Interviewer: Let's start with the two sequences. The target is the CRISPR type III-B/RAMP module-associated protein Cmr5, from Chloroflexota, possibly one domain of it: MNPEHNLDYLAAQHAQAIVQSLKADPKKAENTLTKTLGVLQENGVYACFLYLYAREGETGESIVAKMLELFKSLQFPETPNASKKDEVLKYVAEKITADPPRLLLAKEALEQMLIYARYSAKAAQ
The binder is a nanobody, and this is its starting sequence: QVQLQESGGGLVQAGGSLRLSCAASGNDFILLHMGWYRQAPGKERELVASIFPGGLANYADSVKGRFTISRDNAKNTVYLQMNSLKPEDTAVYYCAAILLSEIRRMPPDDIGFDYWGQGTQVTVSS

Predicted structure:
């Protein structure tokens, strides 16, 4: 098994990074991750990034940072810094959403990551 | 199919140390979320520690600072290093595992495990 090429492994690895960065408040982390997963599943990838910036403050920005690191691990085009909201939203629109094969992979990878992160945040309580 | 075999239990005096091992058979060890549970007589089984495929560990408050969970992917083995043992740590210790793919299929409130070992007894005398 090549972990570097396994989507489940990469998603779990980055999910762990999310939960570690939010370890001070696992219940808040679980709630944020649950809402984020719902937005992704119902409204798609762009809406998910927008939600995190609009509604989740510093916690949301931390999650965006790990999502962009996951994209880098999937060898997507150069990702912007998570602190630059307008650049990230433009990147998602132009480099992810506008490319159907990449959009499908991004949605699948983010969904797996958020599910694993929610599980881990709940287990940490 | 995943099969789990614990070893390393035994009798130890308070303040001593033990190292438990859990060998996992089957494919895809690197996709297993693994954990250690314990059950003392007359008590419910409780999660002691768990470790994700990437190596990040979680611990019950009662064992933080004393126990360390680790994994060796080359040997398909998870370890529980137990230091500064107390009589209250006396229990049957169970290794548990679940595939990441099964976590994706679980209800949001479920954090259970699918595969269980037979258990190994740890007895801490005063």
């Amino acid at each position: 098994m090549n972990p570097e090429h396994n989507l489940d492994y990469l998603a779990a690895q980055h999910a762990q990074a999310i939960v570690q960065s939010l370890k001070a408040d696992p219940k808040k982390a679980e709630n944020t991750l649950t809402k984020t997963l719902g937005v992704l599943q119902e409204n798609g990838v762009y809406a998910c990034f927008l939600y995190l910036y609009a509604r989740e403050g510093e916690t949301g920005e931390s999650i965006v940072a790990k999502m962009l690191e996951l994209f880098k691990s999937l060898q997507f085009p150069e990702t912007p810094n998570a602190s630059k909201k307008d650049e990230v939203l433009k990147y998602v629109a132009e480099k992810i959403t506008a490319d159907p094969p990449r959009l499908l992979l991004a949605k699948e990878a983010l969904e797996q990551m958020l599910i694993y992160a929610r599980y881990s945040a709940k287990a940490a309580q | 199919q995943v099969q789990l075999q614990e070893s390393g239990g035994g009798l130890v005096q308070a303040g001593g140390s033990l190292r438990l091992s859990c060998a996992a058979s089957g494919n895809d060890f690197i996709l297993l979320h693994m954990g250690w549970y314990r059950q003392a007589p007359g008590k419910e089984r409780e999660l002691v520690a768990s470790i994700f495929p990437g190596g990040l560990a979680n611990y019950a408050d009662s064992v933080k600072g004393r126990f360390t969970i680790s994994r060796d992917n080359a040997k398909n083995t998870v370890y529980l290093q137990m230091n500064s043992l107390k009589p209250e740590d006396t229990a049957v210790y169970y290794c548990a595992a679940i595939l990441l793919s099964e976590i994706r299929r679980m209800p949001p409130d479920d954090i259970g495990f699918d595969y269980w070992g037979q258990g190994t007894q740890v007895t801490v005398s005063s």
Where on the target does it sit?

Designer: On a mostly helical face built from two stretches of the target. One runs from the N-terminus through Asp8, Tyr9, Ala12 and Gln16; the other runs from Gln112 through Tyr116 and Tyr119 to the C-terminal end. The surface mixes greasy patches, tyrosine rings and a few charges. All three of the binder's variable loops, CDR1 to CDR3, take part. Residue numbers simply count along each chain, not by an antibody scheme. And one caution covers everything here: the structures and the binding outcomes are all computed, and none has been measured.

Interviewer: The first round changes two neighbors late in CDR3. What's the binding verdict on Ile111→Asn/Gly112→Gln?

Designer: Unfavorable: much weaker predicted binding. The starting design stays as the reference. There, both residues make backbone hydrogen bonds to the target's Tyr119, and Ile111's side chain also rests against Tyr119, Lys122 and Ala123. With the pair in place, the model no longer settles on a believable pose. A likely reason is that polar Asn gives up Ile111's greasy contact, though the bulkier Gln could be at fault just as well.

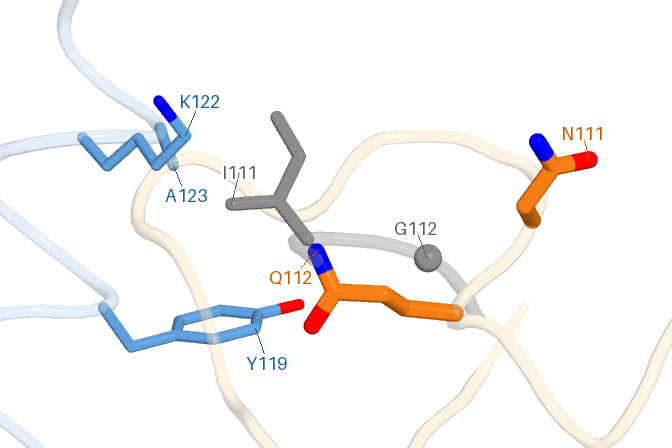
Ile111→Asn/Gly112→Gln laid onto the reference's pose, with the old side chains gray, the new ones orange, and target residues Tyr119, Lys122 and Ala123 blue. These views use one predicted model apiece and draw its polar contacts as dashes; the text goes by what most predictions agree on, which may be fewer bonds.

Interviewer: Next, the front of CDR3. What happens to binding in the Leu100→Asp/Ser101→His variant?

Designer: It likely goes down, and by a lot, so the reference is unchanged. Leu100 nestles against the target's Asp8, Ala12 and Tyr116, while Ser101 only grazes Tyr116. The variant has no reliable predicted placement. Asp is polar where Leu is greasy, and it brings a negative charge near Asp8, which probably hurts. The His change can't be judged separately.

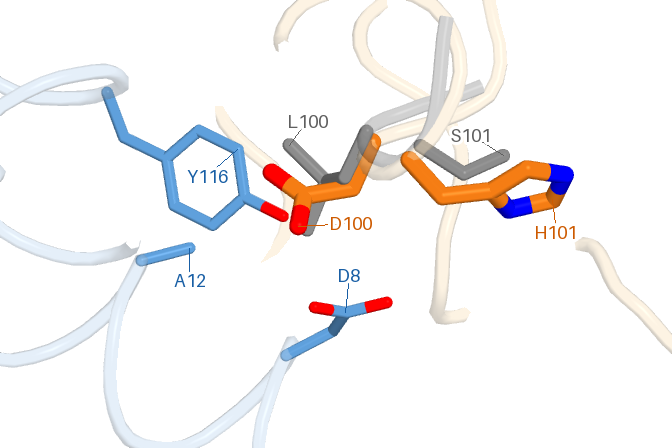
Leu100→Asp/Ser101→His laid onto the reference's pose, near target residues Asp8, Ala12 and Tyr116.

Interviewer: Now one substitution in CDR1 and one in CDR2. Does the Ile30→Val/Leu56→Lys variant show enhanced affinity over the reference?

Designer: No, the predicted affinity is far lower, and neither substitution is kept. In the reference, Ile30 touches the target's Pro3, and Leu56 lies against Gln16 and Gln20. The variant's pose can't be trusted, so its contacts can't be read. Ile to Val is a small trim, whereas Lys puts a charge where a greasy side chain was. That makes Lys the easier suspect, but this round doesn't separate them.

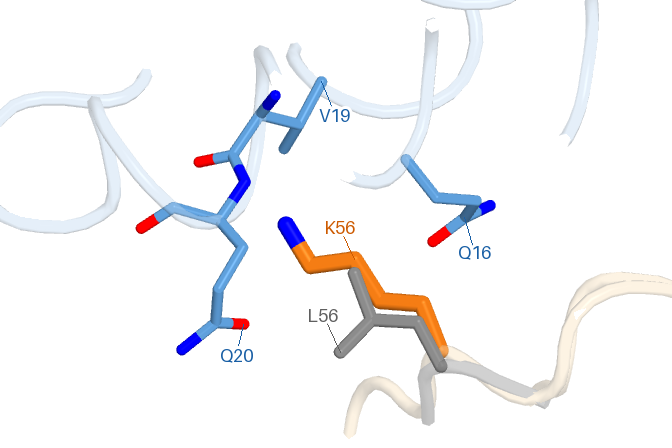
Leu56→Lys laid onto the reference's pose, near target residues Gln16, Val19 and Gln20.

Interviewer: Back to CDR3. What's the binding verdict on Arg104→Asn/Asp109→Tyr?

Designer: Unfavorable: binding is predicted to be much weaker, and the reference holds. Arg104 does a great deal there. It forms a salt bridge with the target's Asp8, hydrogen-bonds to Tyr116, and lies along Gln112, Ile115 and Tyr116. Asp109 merely brushes Lys122. No dependable pose emerges for the variant. Asn has no charge with which to answer Asp8, which may explain much of the loss, though Asp109→Tyr could contribute.

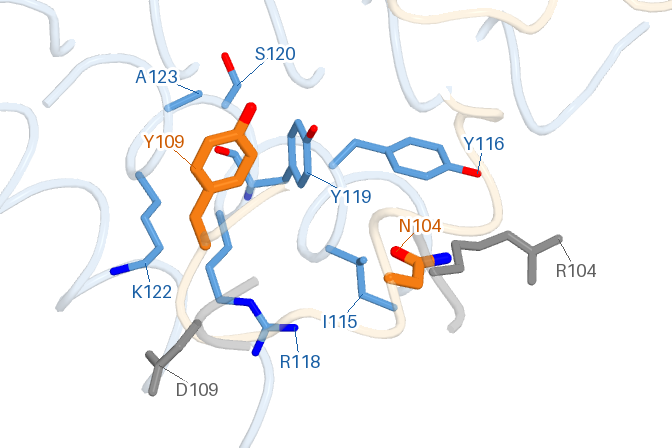
Arg104→Asn/Asp109→Tyr laid onto the reference's pose, among target residues including Ile115, Tyr116, Tyr119 and Lys122.

Interviewer: This round has four substitutions, one in CDR2 and three in CDR3. What happens to binding in the Phe52→Thr/Leu100→Arg/Ile103→Met/Gly112→Trp variant?

Designer: It likely drops sharply, and nothing is carried forward. Phe52 covers the target's Ala12, Gln16, Tyr119 and Ser120. Leu100 sits by Asp8, Ala12 and Tyr116, Ile103 touches Tyr116 and Tyr119, and Gly112 offers its backbone hydrogen bond to Tyr119. The model finds no convincing arrangement for the variant. Thr and Arg both replace greasy side chains with polar ones, a plausible cause, but with four changes at once the blame can't be assigned.

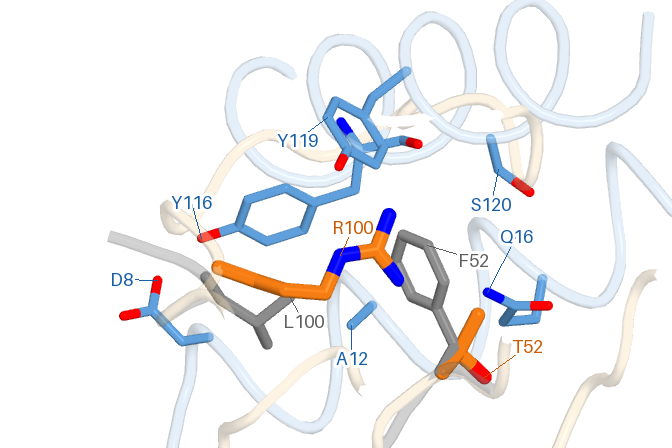
Phe52→Thr and Leu100→Arg laid onto the reference's pose, near target residues Asp8, Ala12, Gln16, Tyr116, Tyr119 and Ser120.

Interviewer: A single substitution in CDR2 this time. Does the Leu56→Arg variant show enhanced affinity over the reference?

Designer: No, it's predicted to be greatly diminished, so Leu56 stays. This one is informative because nothing else changes. Leu56 rests on the target's Gln16 and Gln20, and with Arg there the predicted pose falls apart. The likely reading is that a long, charged side chain is a poor stand-in for a compact greasy one. It also fits the earlier loss with Lys at this position.

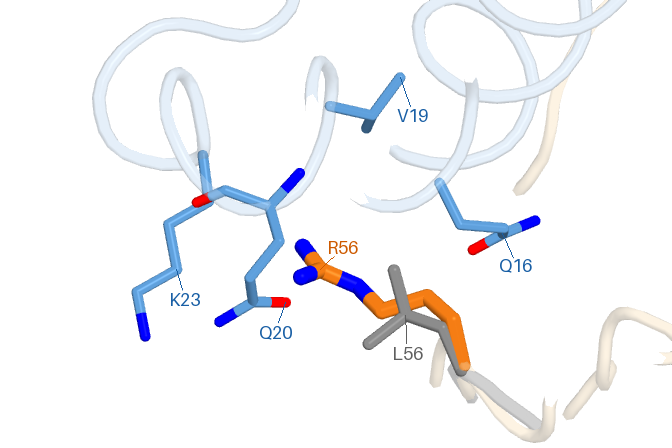
Leu56→Arg laid onto the reference's pose, near target residues Gln16, Val19, Gln20 and Lys23.

Interviewer: Now one substitution in CDR1 and one in CDR3. What's the binding verdict on Leu31→Asn/Asp110→Tyr?

Designer: Favorable: stronger predicted binding. Both substitutions are kept, and this variant becomes the reference. Oddly, neither residue changes its own contacts much. Position 31 lightly touches the target's Asn6, Asp8 and Tyr9 before and after, and position 110 just reaches Tyr119 either way. The gains appear at their neighbors: Ile30 now also meets Tyr9, and Leu56's backbone hydrogen-bonds to Gln16. The contacts don't show which substitution is responsible.

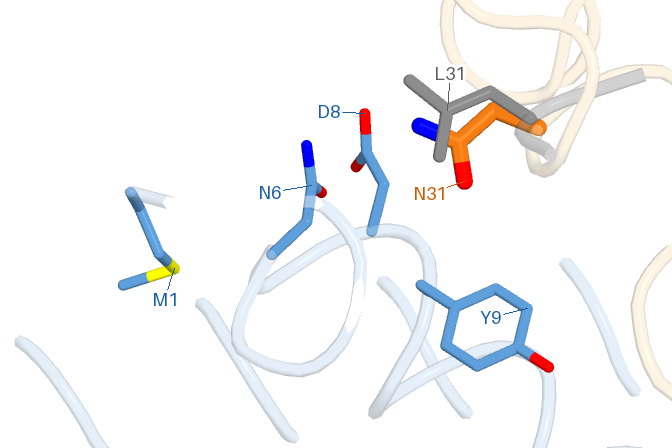
Leu31→Asn in CDR1, near target residues Met1, Asn6, Asp8 and Tyr9.

Interviewer: From that new reference, what happens to binding in the Pro53→Arg/Leu100→Thr variant?

Designer: It likely goes down by a wide margin, and the reference stands. Pro53, in CDR2, sits against the target's Tyr9 and Ala12, and Leu100 still fills its place by Asp8, Ala12 and Tyr116. The variant gives no pose worth trusting. Both substitutions swap a greasy side chain for a polar one where the target offers Ala12, and that is probably costly, but the two effects can't be told apart.

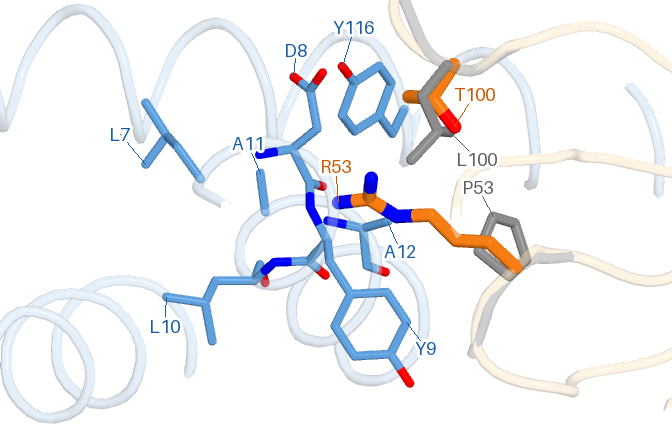
Pro53→Arg/Leu100→Thr laid onto the reference's pose, near target residues including Asp8, Tyr9, Ala12 and Tyr116.

Interviewer: Does the Phe52→Tyr/Pro108→Leu variant, with one substitution in CDR2 and one in CDR3, show enhanced affinity over the reference?

Designer: No, the predicted affinity is much lower, and both original residues remain. Phe52 lies against the target's Ala12, Tyr116 and Tyr119, while Pro108 touches Arg118. The variant's placement is too uncertain to interpret. Tyr keeps the aromatic ring but adds a polar hydroxyl, which may sit badly in greasy surroundings. Losing Pro108 could matter equally.

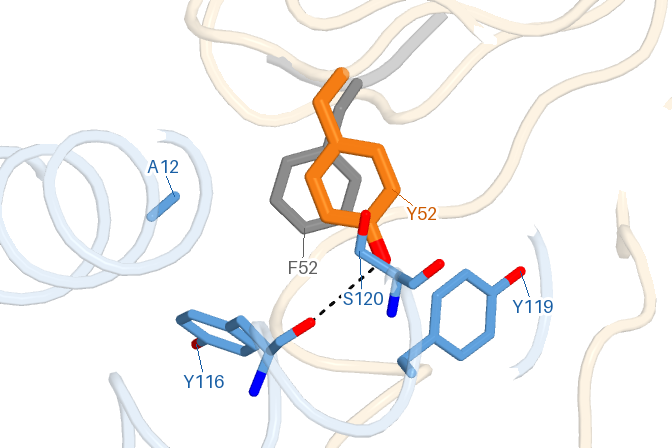
Phe52→Tyr in CDR2, near target residues Ala12, Tyr116, Tyr119 and Ser120.

Interviewer: Here is a very small change in CDR2. What's the binding verdict on Gly55→Ala alone?

Designer: Unfavorable: binding is predicted to be weaker, a plain loss rather than a collapse. The glycine is retained. Gly55's backbone hydrogen-bonds to the target's Gln16, and Ala55 has no lasting contact with the target at all. The only addition is a methyl group, so the likely inference is that this tight spot has little room for a side chain.

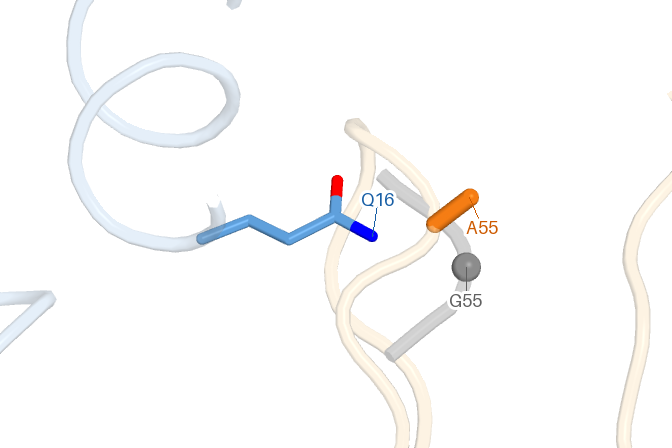
Gly55→Ala in CDR2, beside target residue Gln16.

Interviewer: Four substitutions again, one in CDR2 and three in CDR3. What happens to binding in the Gly54→Thr/Leu100→Asp/Ile103→Tyr/Arg104→Glu variant?

Designer: It likely falls steeply, and none of the four is adopted. Gly54 gives a backbone hydrogen bond to the target's Gln16, Leu100 keeps its greasy contacts, Ile103 touches Tyr119, and Arg104 pairs with Asp8. The model can't place the variant with any assurance. Arg to Glu reverses the charge facing Asp8, turning attraction into repulsion, which probably weighs heavily. Still, four changes arrive together.

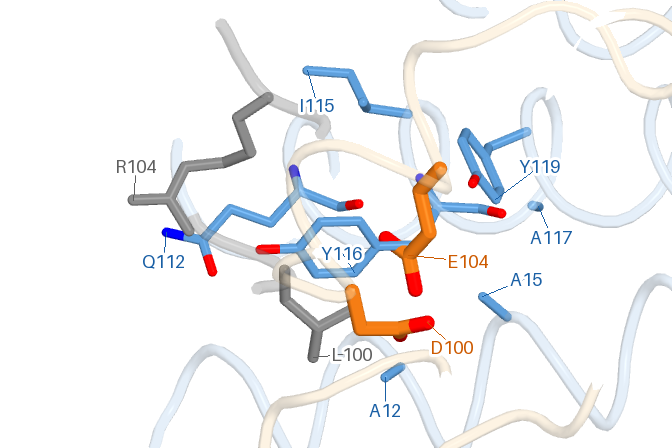
Leu100→Asp and Arg104→Glu laid onto the reference's pose, near target residues including Ala12, Gln112, Ile115 and Tyr116.

Interviewer: Another four, two in CDR1 and two in CDR3. Does the Asp28→Leu/His33→Asn/Met106→Arg/Ile111→Val variant show enhanced affinity over the reference?

Designer: Yes, enhanced, by prediction. All four are carried forward into a new reference. His33 rested against the target's Tyr119, and Asn33 hydrogen-bonds to it instead. Val111 keeps what Ile111 had: the backbone hydrogen bond to Tyr119 and contact with Lys122 and Ala123. Positions 28 and 106 have no steady contact before or after. Elsewhere, Asn31 gains a hydrogen bond to Asn6. The added polar contacts may help, but the credit belongs to the group.

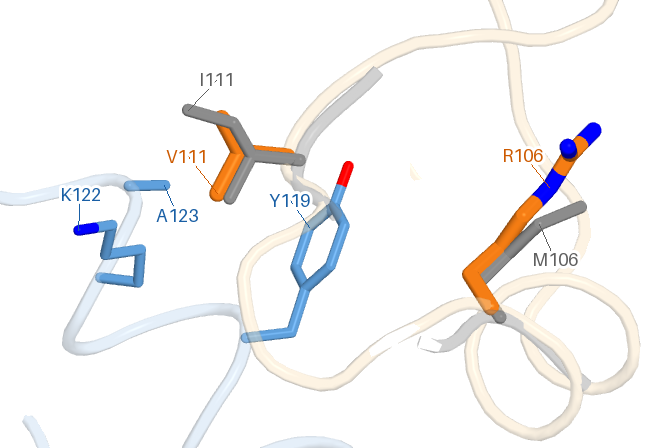
Met106→Arg and Ile111→Val in CDR3, near target residues Tyr119, Lys122 and Ala123.

Interviewer: One substitution in CDR3. What's the binding verdict on Arg104→Phe?

Designer: Unfavorable: much weaker predicted binding, so Arg104 stays. With only this residue altered, the loss belongs to it. The arginine's salt bridge with the target's Asp8 and its hydrogen bond to Tyr116 have no equivalent in Phe, and no sound pose is predicted. Phe is large and greasy, so bulk alone evidently doesn't replace the positive charge. That also fits the losses in the variants carrying Asn and Glu here.

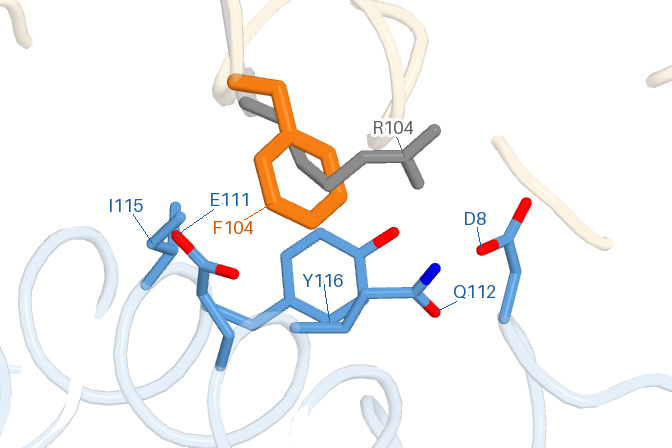
Arg104→Phe in CDR3, near target residues Asp8, Glu111, Gln112, Ile115 and Tyr116.

Interviewer: What happens to binding in the Leu100→Arg/Phe113→Leu variant, both substitutions in CDR3?

Designer: It likely goes down a great deal, leaving the reference as it was. Leu100 is still lodged by the target's Asp8, Ala12 and Tyr116, and Phe113 has only a glancing contact with Tyr119. The variant has no credible pose. Arg could in principle attract Asp8, yet the prediction is poor, perhaps because the greasy contact counts for more here. Phe113→Leu remains a possible contributor.

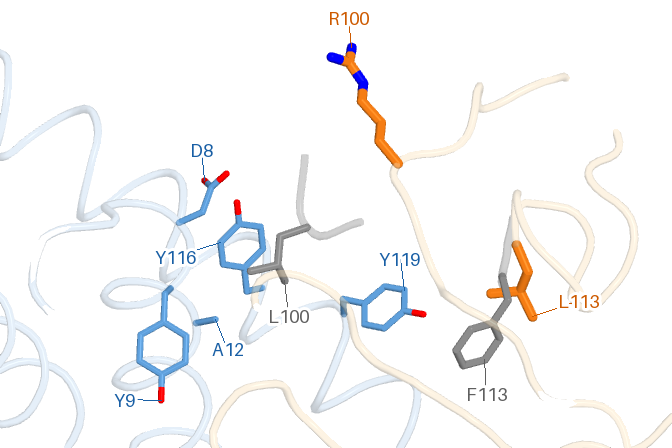
Leu100→Arg/Phe113→Leu laid onto the reference's pose, near target residues Asp8, Tyr9, Ala12, Tyr116 and Tyr119.

Interviewer: This round puts two starting residues back and adds two other changes. Does the Asn31→Leu/Pro108→Leu/Tyr110→Asp/Val111→Asn variant show enhanced affinity over the reference?

Designer: No, it's markedly diminished in the prediction, and all four are dropped. Asn31 hydrogen-bonds to the target's Asn6, Pro108 touches Arg118, Tyr110 barely meets Tyr119, and Val111 contacts Lys122 and Ala123 besides its backbone hydrogen bond to Tyr119. None of this can be traced in the variant, whose pose is unreliable. Leu can't replace Asn31's hydrogen bond, and Asn is a polar swap for greasy Val111. Either may contribute, but the round isolates neither.

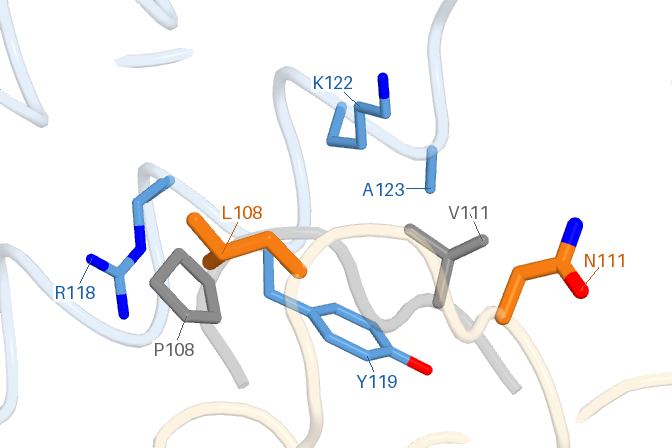
Pro108→Leu and Val111→Asn laid onto the reference's pose, near target residues Arg118, Tyr119, Lys122 and Ala123.

Interviewer: Back to the CDR2 glycines. What's the binding verdict on Gly54→Ser by itself?

Designer: Unfavorable: much weaker predicted binding, and Gly54 is kept. The backbone hydrogen bond to the target's Gln16 disappears, and Ser54 presses on Tyr9 and Gln13 instead. The disturbance spreads: Asn31 loses its hydrogen bond to Asn6, Phe52 its contact with Tyr119, and Leu100 its contact with Ala12. Even a small side chain seems to be too much here, as with Ala at position 55.

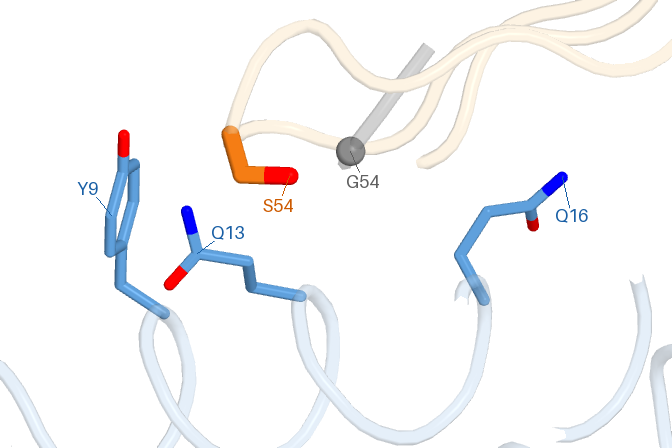
Gly54→Ser in CDR2, near target residues Tyr9, Gln13 and Gln16.

Interviewer: One substitution in CDR1. What happens to binding in the Ile30→Arg variant?

Designer: It likely goes up, and by a large step. Arg30 is kept, and this variant becomes the reference. Ile30 touched the target's Pro3 and Tyr9; Arg30 stays on Tyr9, gives up Pro3, and hydrogen-bonds to Asn6. Around it, Leu28 now reaches His5, Asn31 trades its bond with Asn6 for one to the backbone of His5, and Arg104 adds a salt bridge with Glu4. A polar, positively charged side chain plausibly suits this polar, partly acidic edge better than a greasy one.

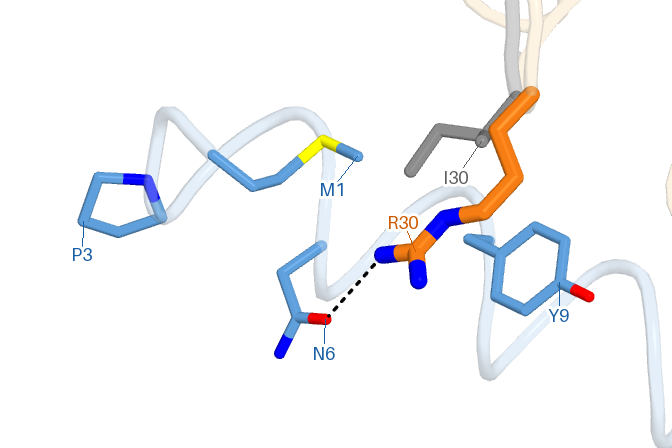
Ile30→Arg in CDR1, near target residues Met1, Pro3, Asn6 and Tyr9.

Interviewer: And two neighbors in CDR2: does the Phe52→Leu/Pro53→Val variant show enhanced affinity over the reference?

Designer: No, diminished: a plain predicted loss, so Phe52 and Pro53 remain. Phe52 spans the target's Ala12, Tyr116, Tyr119 and Ser120, while Leu52 holds only Ser120. Val53 keeps Pro53's contact with Tyr9 and adds Ala12. Val111 gains contact with Tyr119, but Asn33 loses its hydrogen bond there. The smaller, non-aromatic Leu probably covers too little, though the two substitutions aren't tested apart.

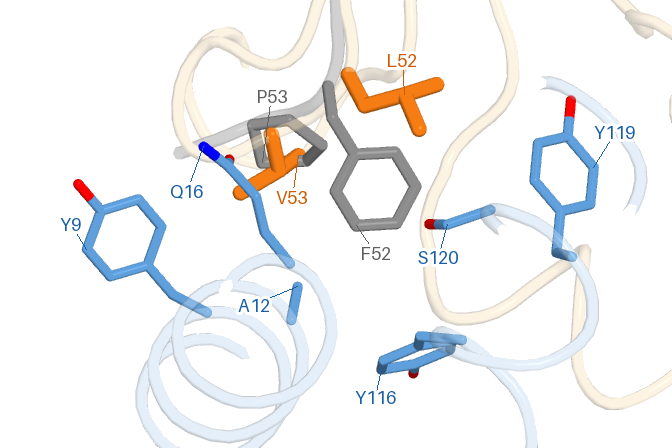
Phe52→Leu/Pro53→Val in CDR2, near target residues Tyr9, Ala12, Gln16, Tyr116, Tyr119 and Ser120.

Interviewer: So which design finishes as the overall best?

Designer: The one with Ile30→Arg added to the two earlier sets of kept substitutions. Against the start it carries Asp28→Leu, Ile30→Arg, Leu31→Asn, His33→Asn, Met106→Arg, Asp110→Tyr and Ile111→Val. Its predicted binding is far stronger than the starting design's, and its modelled interface is confident. Final sequence: QVQLQESGGGLVQAGGSLRLSCAASGNLFRNLNMGWYRQAPGKERELVASIFPGGLANYADSVKGRFTISRDNAKNTVYLQMNSLKPEDTAVYYCAAILLSEIRRRPPDYVGFDYWGQGTQVTVSS

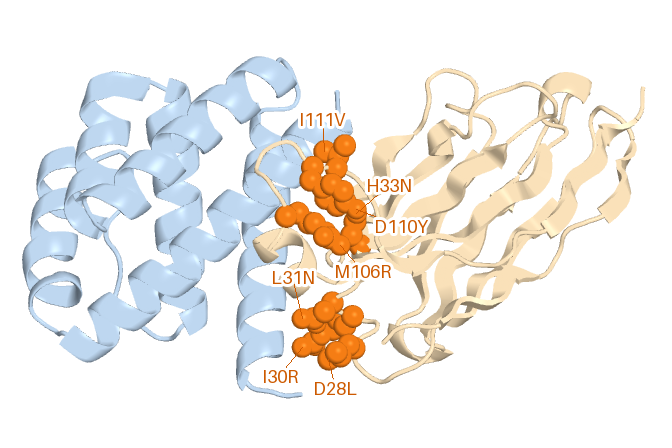
The whole final complex, with the target pale blue, the binder pale orange, and the side chains that differ from the start shown as orange spheres.

Interviewer: What does this target want from a binder?

Designer: The predictions favor a positive charge at position 104, facing the target's Asp8 and Glu4. Phe fails there alone, and Asn and Glu fail in company. Beside it, position 100 favors a greasy side chain: Asp, Arg and Thr all lose, though never tested alone.

In CDR2, position 52 favors Phe across Ala12, Tyr116 and Tyr119. Thr, Tyr and Leu all come out worse, each alongside other changes. Position 56 favors Leu over a long charged side chain; Arg fails by itself. Positions 54 and 55 should stay glycine, since Ser at one and Ala at the other each lose the backbone hydrogen bond to Gln16.

In CDR1, Arg at position 30 has the clearest support of any gain, because it is tested alone. Asn at 31 and 33 makes useful-looking hydrogen bonds to His5 and Tyr119, but both arrived with other substitutions.

Late in CDR3, position 111 favors a greasy, branched side chain: Val is accepted within a winning group, while Asn appears only in losing ones. Keeping Gly112 and Pro108 is the cautious choice, as their replacements lose too, always in combination.

The things to avoid, then, are polar swaps at the greasy contacts, loss of the charge at 104, and side chains on the CDR2 glycines.